# Fitting a nanobody to a mixed surface on MinC

How does a binder cover greasy side chains without stranding the charges beside them? Burying nonpolar surface is favorable, but a charged group that loses its water needs a new partner. The target here, the septum site-determining protein MinC from Pseudomonadota, poses this problem with strands and loops that mix aliphatic, aromatic and charged residues.

Target sequence: AASGGLMLKAPLRSGKAIVHPDGDVIVLGSVASGSEIIAAGSIHVYGTLRGRASAGALGNRGARIFCRKNEAELLAVDGWYVTAEEMEGVSRGKPVQAFLDGDALRVSTLS

Starting nanobody (VHH) sequence: QVQLQESGGGLVQAGGSLRLSCAASGNIFSLLIMGWYRQAPGKEREFVAAIYVLDVTLYADSVKGRFTISRDNAKNTVYLQMNSLKPEDTAVYYCASRGKPYWGQGTQVTVSS

Predicted starting complex, target first:
């Protein structure tokens, strides 16, 4: 079985799920509403993240989610998640990272 | 505002099967990612299985192929079907959502040899 990162060279379309249980996922494009990325490692979206991203899905609390523009429905690390309704407006539409700080998922802007 | 109640645990012989249920009540619209966790005496709570919004499932390596997580949204219930049980599966099993963390009280599973 392959290990390491999974690179997607096209946008992830609505209703699709990508599950990578062996490492990081890198998306060179946008992630549509209603789509889902689930990775054992970190998730990097070089585009607009509108769907759902779950990093560290098998217990890696150090995993992070990065995107160039945060319009996410849900961000999760190691099963801890925040929804669009719970995210502060200051992070919406901005480049962000999401990570665990203790038992709370934080979403911080990237400058 | 969410209550999770596990049921279905018990004593079973090695090689046997059990089906756990986790009934949810309250403001359940916040329950998007659900999981099962377990804790044996003297050990840390460990991940068993999770089910995601599009019904994608993930499993710990120790249970893959033997356990199946599922849910019935009409009943607001998450299930864990446990087959080919081994003594090392003995633990208290918890269902959970970690958004605003909600945990059930746990159900004991004991697998005798």
């Amino acid at each position: 079985a392959a290990s390491g990162g999974l690179m997607l060279k096209a946008p992830l379309r609505s209703g699709k799920a990508i599950v990578h249980p062996d490492g990081d996922v890198i998306v060179l494009g946008s992630v549509a509403s209603g789509s889902e990325i689930i990775a054992a490692g970190s998730i990097h979206v070089y585009g607009t993240l509108r769907g759902r991203a779950s990093a560290g899905a098998l217990g890696n609390r150090g995993a992070r989610i990065f995107c160039r523009k945060n319009e996410a429905e849900l961000l999760a690390v190691d099963g801890w998640y925040v929804t669009a309704e719970e995210m502060e407006g200051v992070s919406r539409g901005k480049p962000v990272q999401a990570f665990l700080d203790g038992d709370a998922l934080r979403v911080s802007t990237l400058s | 505002q969410v209550q999770l109640q596990e049921s279905g645990g018990g004593l079973v012989q090695a090689g046997g099967s059990l089906r756990l249920s986790c009934a949810a009540s309250g403001n359940i619209f916040s329950l998007l990612i659900m999981g099962w966790y377990r804790q044996a005496p003297g050990k840390e709570r460990e991940f068993v299985a999770a089910i995601y919004v599009l019904d994608v499932t993930l499993y710990a390596d120790s249970v893959k192929g033997r356990f199946t997580i599922s849910r019935d949204n009409a009943k607001n219930t998450v299930y864990l079907q446990m087959n080919s049980l081994k003594p090392e599966d003995t633990a208290v099993y918890y269902c959970a959502s970690r958004g605003k963390p909600y945990w059930g009280q746990g159900t004991q599973v004991t697998v005798s040899s």

All structures and effects described here are predicted, and none comes from a binding measurement. Numbering is sequential along each chain and follows no antibody scheme. Each variant is made from the running best and compared with it. Changes are always in the binder, whose recognition loops are CDR1, CDR2 and CDR3.

## p.Ser30Ile and p.Tyr52Met

Q: In CDR1, Ser30 hydrogen-bonds through its backbone to target Tyr81, while Tyr52 in CDR2 lies against target Ile38 and Ser54. With isoleucine and methionine in their places, does predicted binding drop?

A: Yes, steeply, and no reliable pose emerges. Losing the aromatic ring may matter, but this variant cannot separate the two changes.

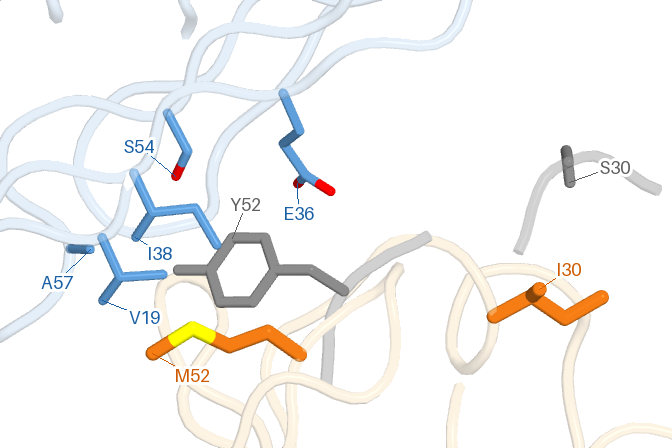
The p.Ser30Ile and p.Tyr52Met changes with target Glu36, Ile38 and Ser54, showing old side chains in gray, new ones in orange and target residues in blue. These views use one predicted model apiece and draw its polar contacts as dashes; the text follows the consensus of the predictions, so the two can differ.

## p.Leu58Gly

Q: Binder Leu58, in CDR2, touches the target's own Leu58. How should a glycine variant rank in predicted binding?

A: Below the running best. Its placement is uncertain, plausibly because glycine removes a hydrophobic contact and loosens the backbone.

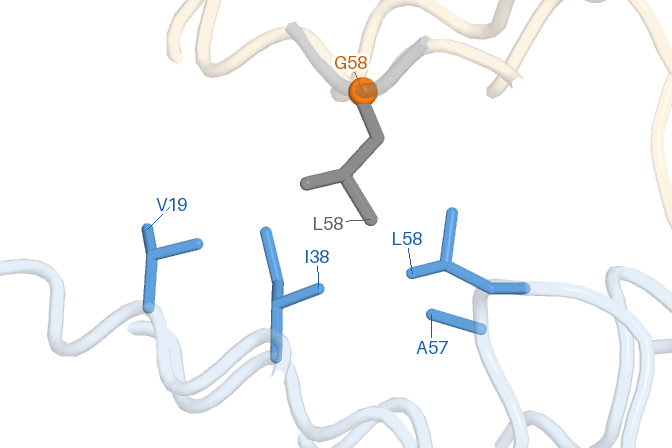
The p.Leu58Gly variant laid onto the earlier pose, with target Ala57 and Leu58.

## p.Leu32Tyr and p.Gly99Asn

Q: Leu32 in CDR1 rests on target Leu74 and Tyr81, with a backbone hydrogen bond to the latter. Gly99 in CDR3 only grazes that tyrosine. Do tyrosine at 32 and asparagine at 99 compromise modelled recognition?

A: No, it improves, and both changes are carried forward. Tyr32 keeps leucine's contacts and adds target Thr83, while Asn99 settles against target Tyr81. Binder Tyr52 loses touch with target Ser54. Fuller coverage around target Tyr81 may explain the gain, though neither change can take the credit alone.

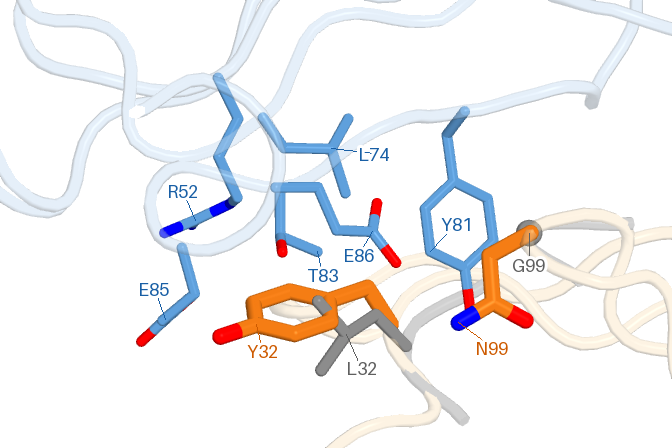
The p.Leu32Tyr and p.Gly99Asn changes with target Leu74, Tyr81 and Thr83.

## p.Tyr32Phe

Q: Tyr32 now covers target Leu74, Tyr81 and Thr83. Would removing its hydroxyl be expected to raise or lower binding?

A: Lower it, most likely. Phenylalanine keeps the same contacts, so they do not explain the decline, although binder Arg98 loses its salt bridge to target Asp78.

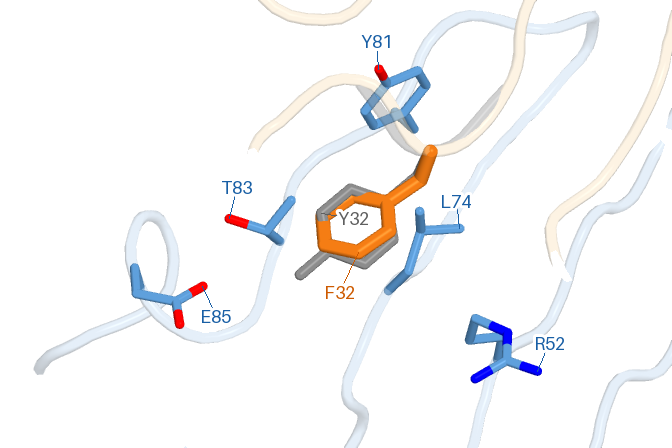
The p.Tyr32Phe change with target Leu74, Tyr81 and Thr83.

## p.Leu58Met

Q: Binder Leu58 sits against target Ala57 and Leu58. Does predicted binding drop with methionine?

A: Yes, sharply. Methionine keeps both contacts and reaches target Ile38, and binder Tyr52 regains target Ser54. However, binder Val53 loses its backbone hydrogen bond to target Glu36, suggesting that the longer chain unsettles CDR2.

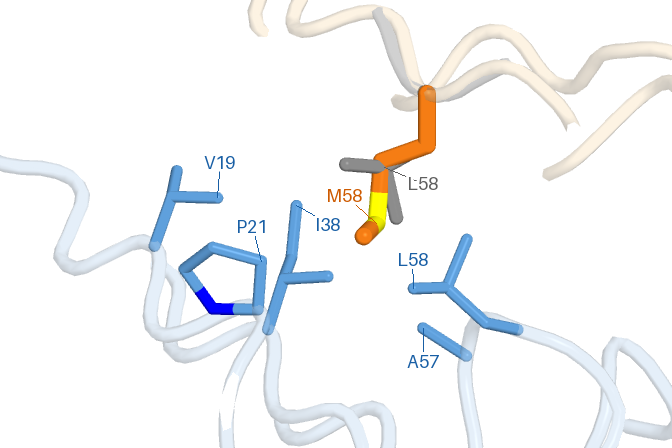
The p.Leu58Met change with target Ile38, Ala57 and Leu58.

## p.Leu54Ile

Q: Leu54 in CDR2 touches target Ala17, and its backbone hydrogen-bonds to target Glu36. Where should its isomer, isoleucine, rank in predicted binding?

A: Above the running best, which it replaces. Ile54 lies against target Glu36, and the pose shifts. Binder Tyr32 gives up target Thr83 but now contacts target Arg52 and Glu36, hydrogen-bonding to the glutamate. Binder Ser30 loses its bond to target Tyr81, and binder Ile33 leaves target Leu74. The benefit probably comes from this reseating.

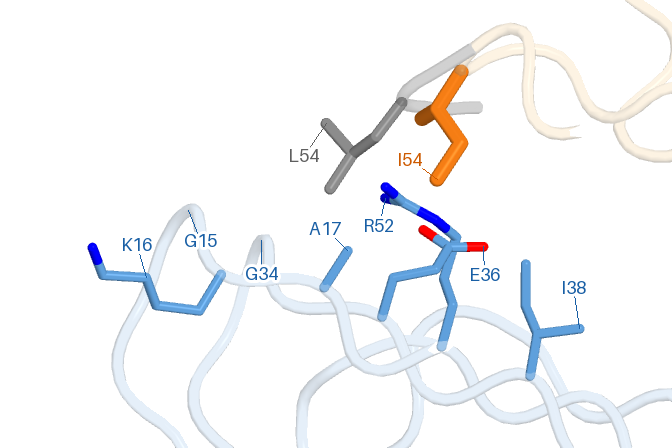
The p.Leu54Ile change with target Ala17, Glu36 and Arg52.

## p.Arg98Gly

Q: In this pose, Arg98 in CDR3 merely brushes target Gly79, Trp80 and Tyr81. Does glycine compromise modelled recognition?

A: No, it is about the same, and arginine stays. Gly98 forms a backbone-to-backbone hydrogen bond with target Tyr81, which may offset whatever little the side chain provided.

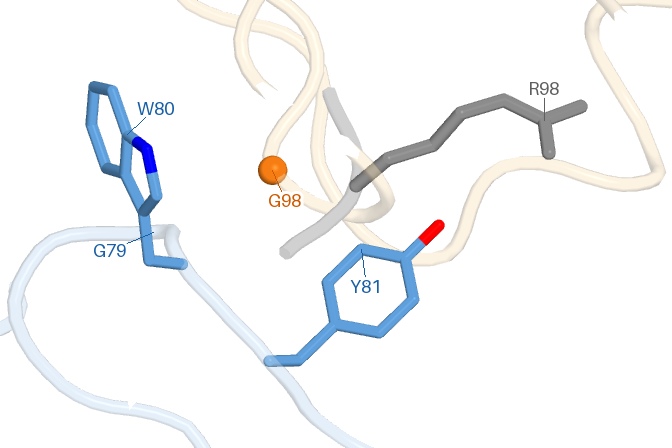
The p.Arg98Gly change with target Gly79, Trp80 and Tyr81.

## p.Ile33Asn

Q: Ile33 in CDR1 leans on target Gly79 and Tyr81. Would asparagine be expected to raise or lower binding?

A: Lower it greatly, and no dependable pose is found. A short amide may sacrifice packing without reaching a polar partner.

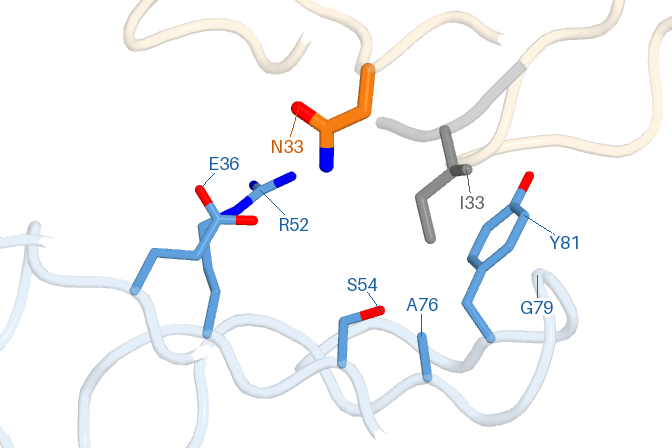
The p.Ile33Asn change with target Ala76, Gly79 and Tyr81.

## p.Tyr52Phe

Q: Tyr52 contacts target Ile38 and Ser54, and now hydrogen-bonds to the serine. Does predicted binding drop with phenylalanine?

A: Yes, heavily. The ring still meets target Ile38 but loses the serine altogether, which points to the hydroxyl as an anchor.

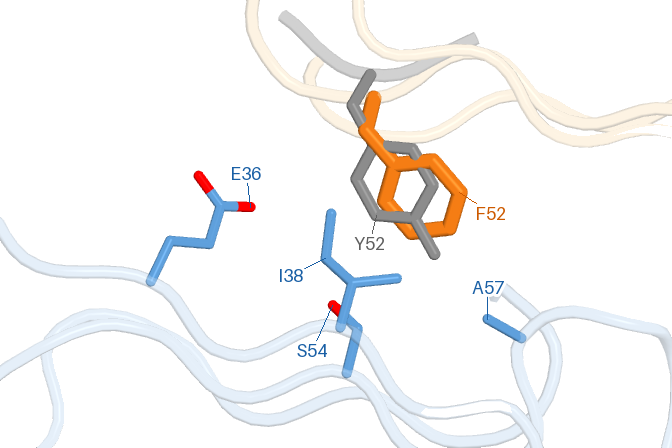
The p.Tyr52Phe change with target Ile38 and Ser54.

## p.Tyr32Phe in the shifted pose

Q: Tyr32 now spans target Glu36, Arg52, Leu74 and Tyr81, hydrogen-bonding to the glutamate and, through its backbone, to the tyrosine. How should phenylalanine rank in predicted binding here?

A: Far below the running best. Only the packing against target Leu74 and Tyr81 survives. Binder Phe47 also leaves target Gly59, and binder Tyr52 loses its bond to target Ser54. The hydroxyl's link to target Glu36 seems to steady the wider interface.

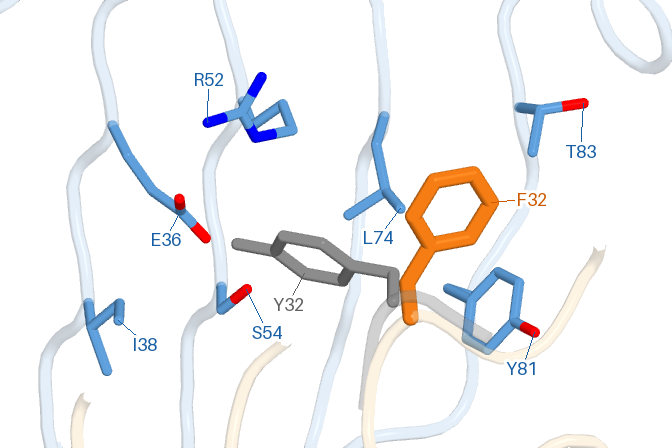
The p.Tyr32Phe change with target Glu36, Arg52, Leu74 and Tyr81.

## p.Tyr52Leu

Q: Does replacing Tyr52, with its hold on target Ile38 and Ser54, by leucine compromise modelled recognition?

A: Yes, severely, leaving no trustworthy pose. Leucine is hydrophobic but offers neither ring nor hydroxyl, a likely reason for the loss.

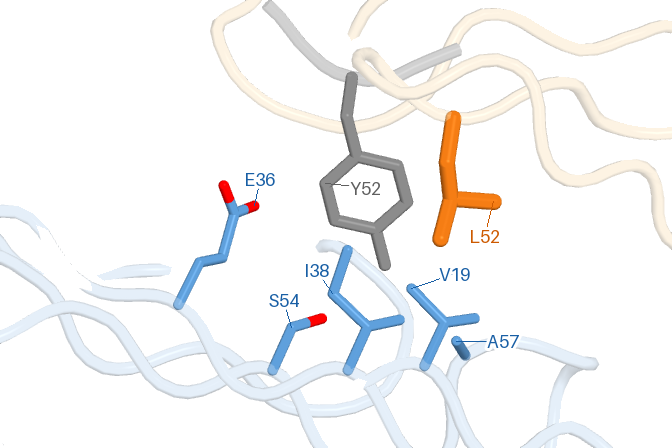
The p.Tyr52Leu change with target Ile38 and Ser54.

## p.Tyr32Arg

Q: Tyr32 links target Glu36 and Arg52 with target Leu74 and Tyr81. Would arginine be expected to raise or lower binding?

A: Lower it considerably. Arginine keeps the latter pair but never engages the glutamate, perhaps because target Arg52 repels it. Binder Ser30 regains its backbone bond to target Tyr81, while binder Tyr52 loses its bond to target Ser54.

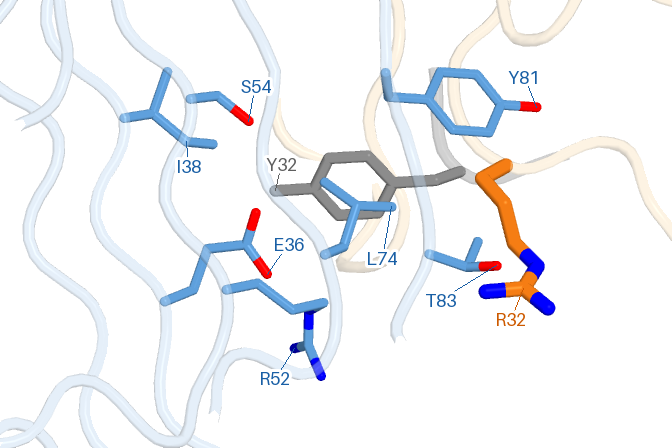
The p.Tyr32Arg change with target Glu36, Arg52 and Tyr81.

## p.Tyr32Lys

Q: Does predicted binding drop when lysine replaces Tyr32, the partner of target Glu36, Arg52, Leu74 and Tyr81?

A: Yes, it drops. Lysine lies along target Leu74, Tyr81 and Thr83 and also misses the glutamate. Binder Tyr37 gains a hydrogen bond to target Asp78, but binder Tyr52 loses its bond to target Ser54 and binder Pro101 leaves target Trp80. Opposite charge apparently cannot substitute for a well-placed hydroxyl.

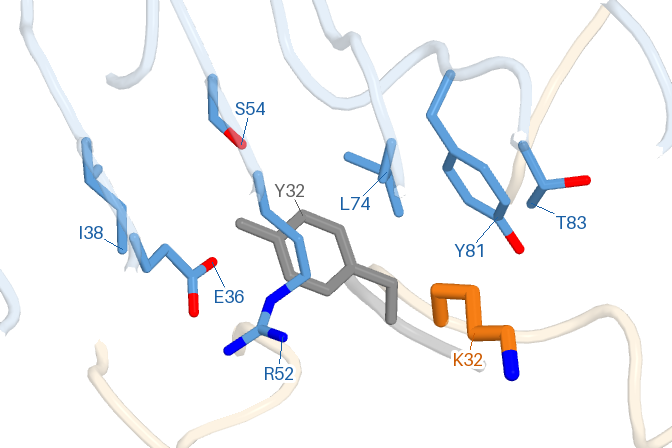
The p.Tyr32Lys change with target Glu36, Leu74, Tyr81 and Thr83.

## p.Pro101Thr

Q: Pro101 in CDR3 rests on target Trp80. Where should threonine rank in predicted binding?

A: Below the running best. Threonine touches the same tryptophan, so the contacts offer no explanation. Proline's rigidity may help shape the loop.

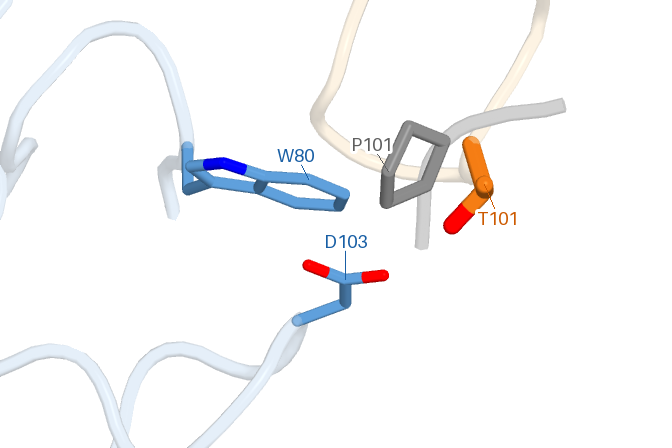
The p.Pro101Thr change with target Trp80 and Asp103.

## p.Ile54His

Q: Ile54 lies against target Glu36. Does histidine compromise modelled recognition?

A: Yes, badly, despite new hydrogen bonds to target Glu36 and Arg52. Binder Tyr37 loses its bond to the backbone of target Asp78. Binder Arg98 settles on target Gly79 and Trp80 but nears the like-charged target Arg61. The new bonds may not repay these costs and that of shedding water.

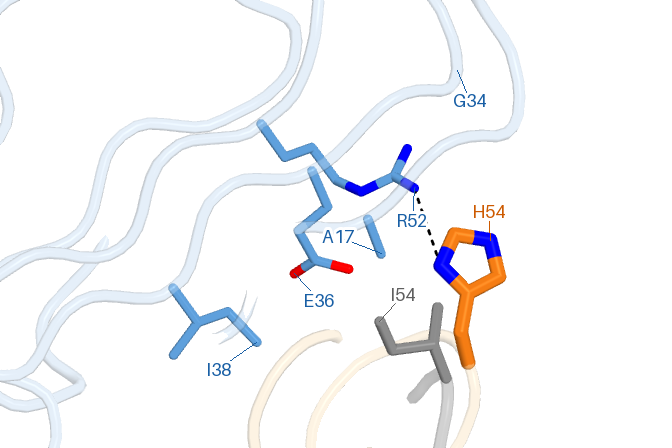
The p.Ile54His change with target Glu36 and Arg52.

## p.Ile33Arg

Q: Ile33 touches target Gly79 and Tyr81. Would arginine be expected to raise or lower binding?

A: Raise it, most likely, and this becomes the running best. Arg33 keeps target Gly79, forms a salt bridge with target Asp78, and hydrogen-bonds to the backbones of target Ala57 and Asp78. Binder Tyr37 switches its bond from that aspartate's backbone to its side chain, while binder Tyr52 loses packing against target Ser54. Arginine seems to have the reach and charge that asparagine lacks.

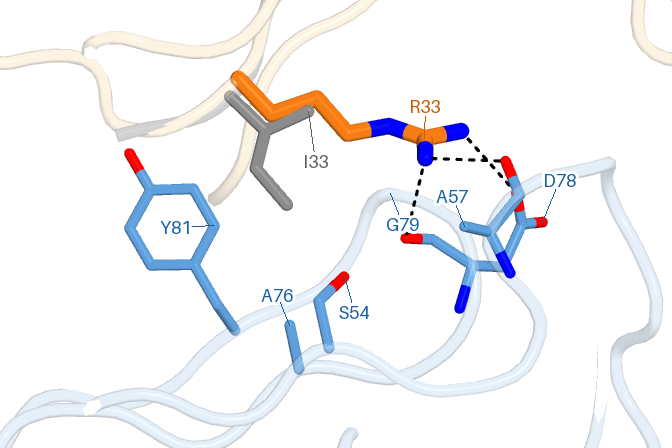
The p.Ile33Arg change with target Ala57, Asp78 and Gly79.

## p.Leu58Asp and p.Arg98Gly

Q: Binder Leu58 contacts target Ala57 and Leu58, while Arg98 now rests on target Tyr81 and forms a salt bridge with target Glu86. With aspartate at 58 and glycine at 98, does predicted binding drop?

A: Yes, steeply, with no reliable pose. A carboxylate probably suits the nonpolar patch poorly. Glycine at 98 was tolerated earlier, but now removes a salt bridge, so either change could contribute.

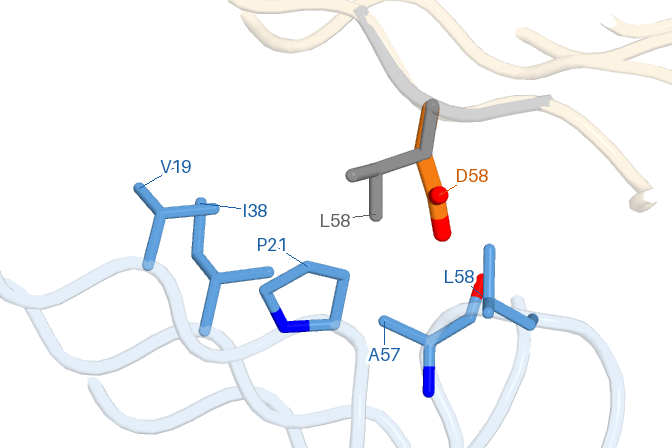
The p.Leu58Asp change, with the variant laid onto the earlier pose, beside target Ile38, Ala57 and Leu58.

## What the predictions favor on MinC

The best design overall carries p.Leu32Tyr, p.Ile33Arg, p.Leu54Ile and p.Gly99Asn. Its predicted binding is far better than that of the starting design, and its interface is modelled with confidence.

Final sequence: QVQLQESGGGLVQAGGSLRLSCAASGNIFSLYRMGWYRQAPGKEREFVAAIYVIDVTLYADSVKGRFTISRDNAKNTVYLQMNSLKPEDTAVYYCASRNKPYWGQGTQVTVSS

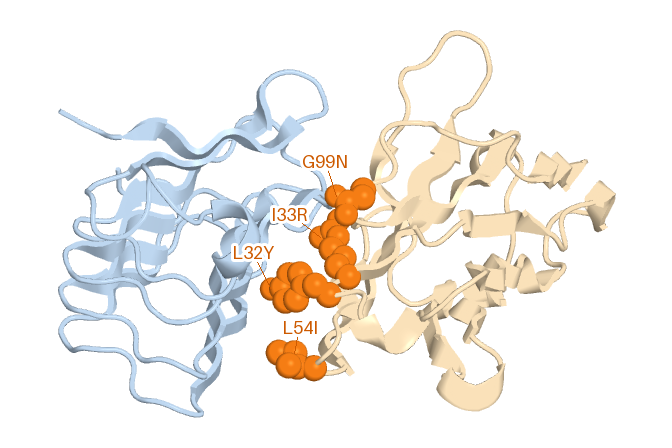
The whole final complex, with the target pale blue, the binder pale orange and side chains that differ from the start as orange spheres.

The predictions favor tyrosine at binder positions 32 and 52, where a ring covers nonpolar surface and a hydroxyl finds a partner. Tyr32 joins target Leu74 and Tyr81 to target Glu36, while Tyr52 joins target Ile38 to target Ser54. Position 33 favors a long cation that reaches target Asp78, which the binder's framework Tyr37 also contacts.

Branched aliphatic side chains suit binder positions 54 and 58: isoleucine against target Glu36, and leucine against target Ala57 and Leu58. Binder Val56 and framework Phe47 add nonpolar contacts, though neither is varied. Proline is preferred to threonine at 101, while the value of Arg98 and its salt bridge to target Glu86 is less certain.

The models argue against removing either key tyrosine hydroxyl, or placing a cation at 32, asparagine at 33, histidine at 54, or glycine, methionine and probably aspartate at 58. Added contacts appear to help most when they leave the main polar links in place.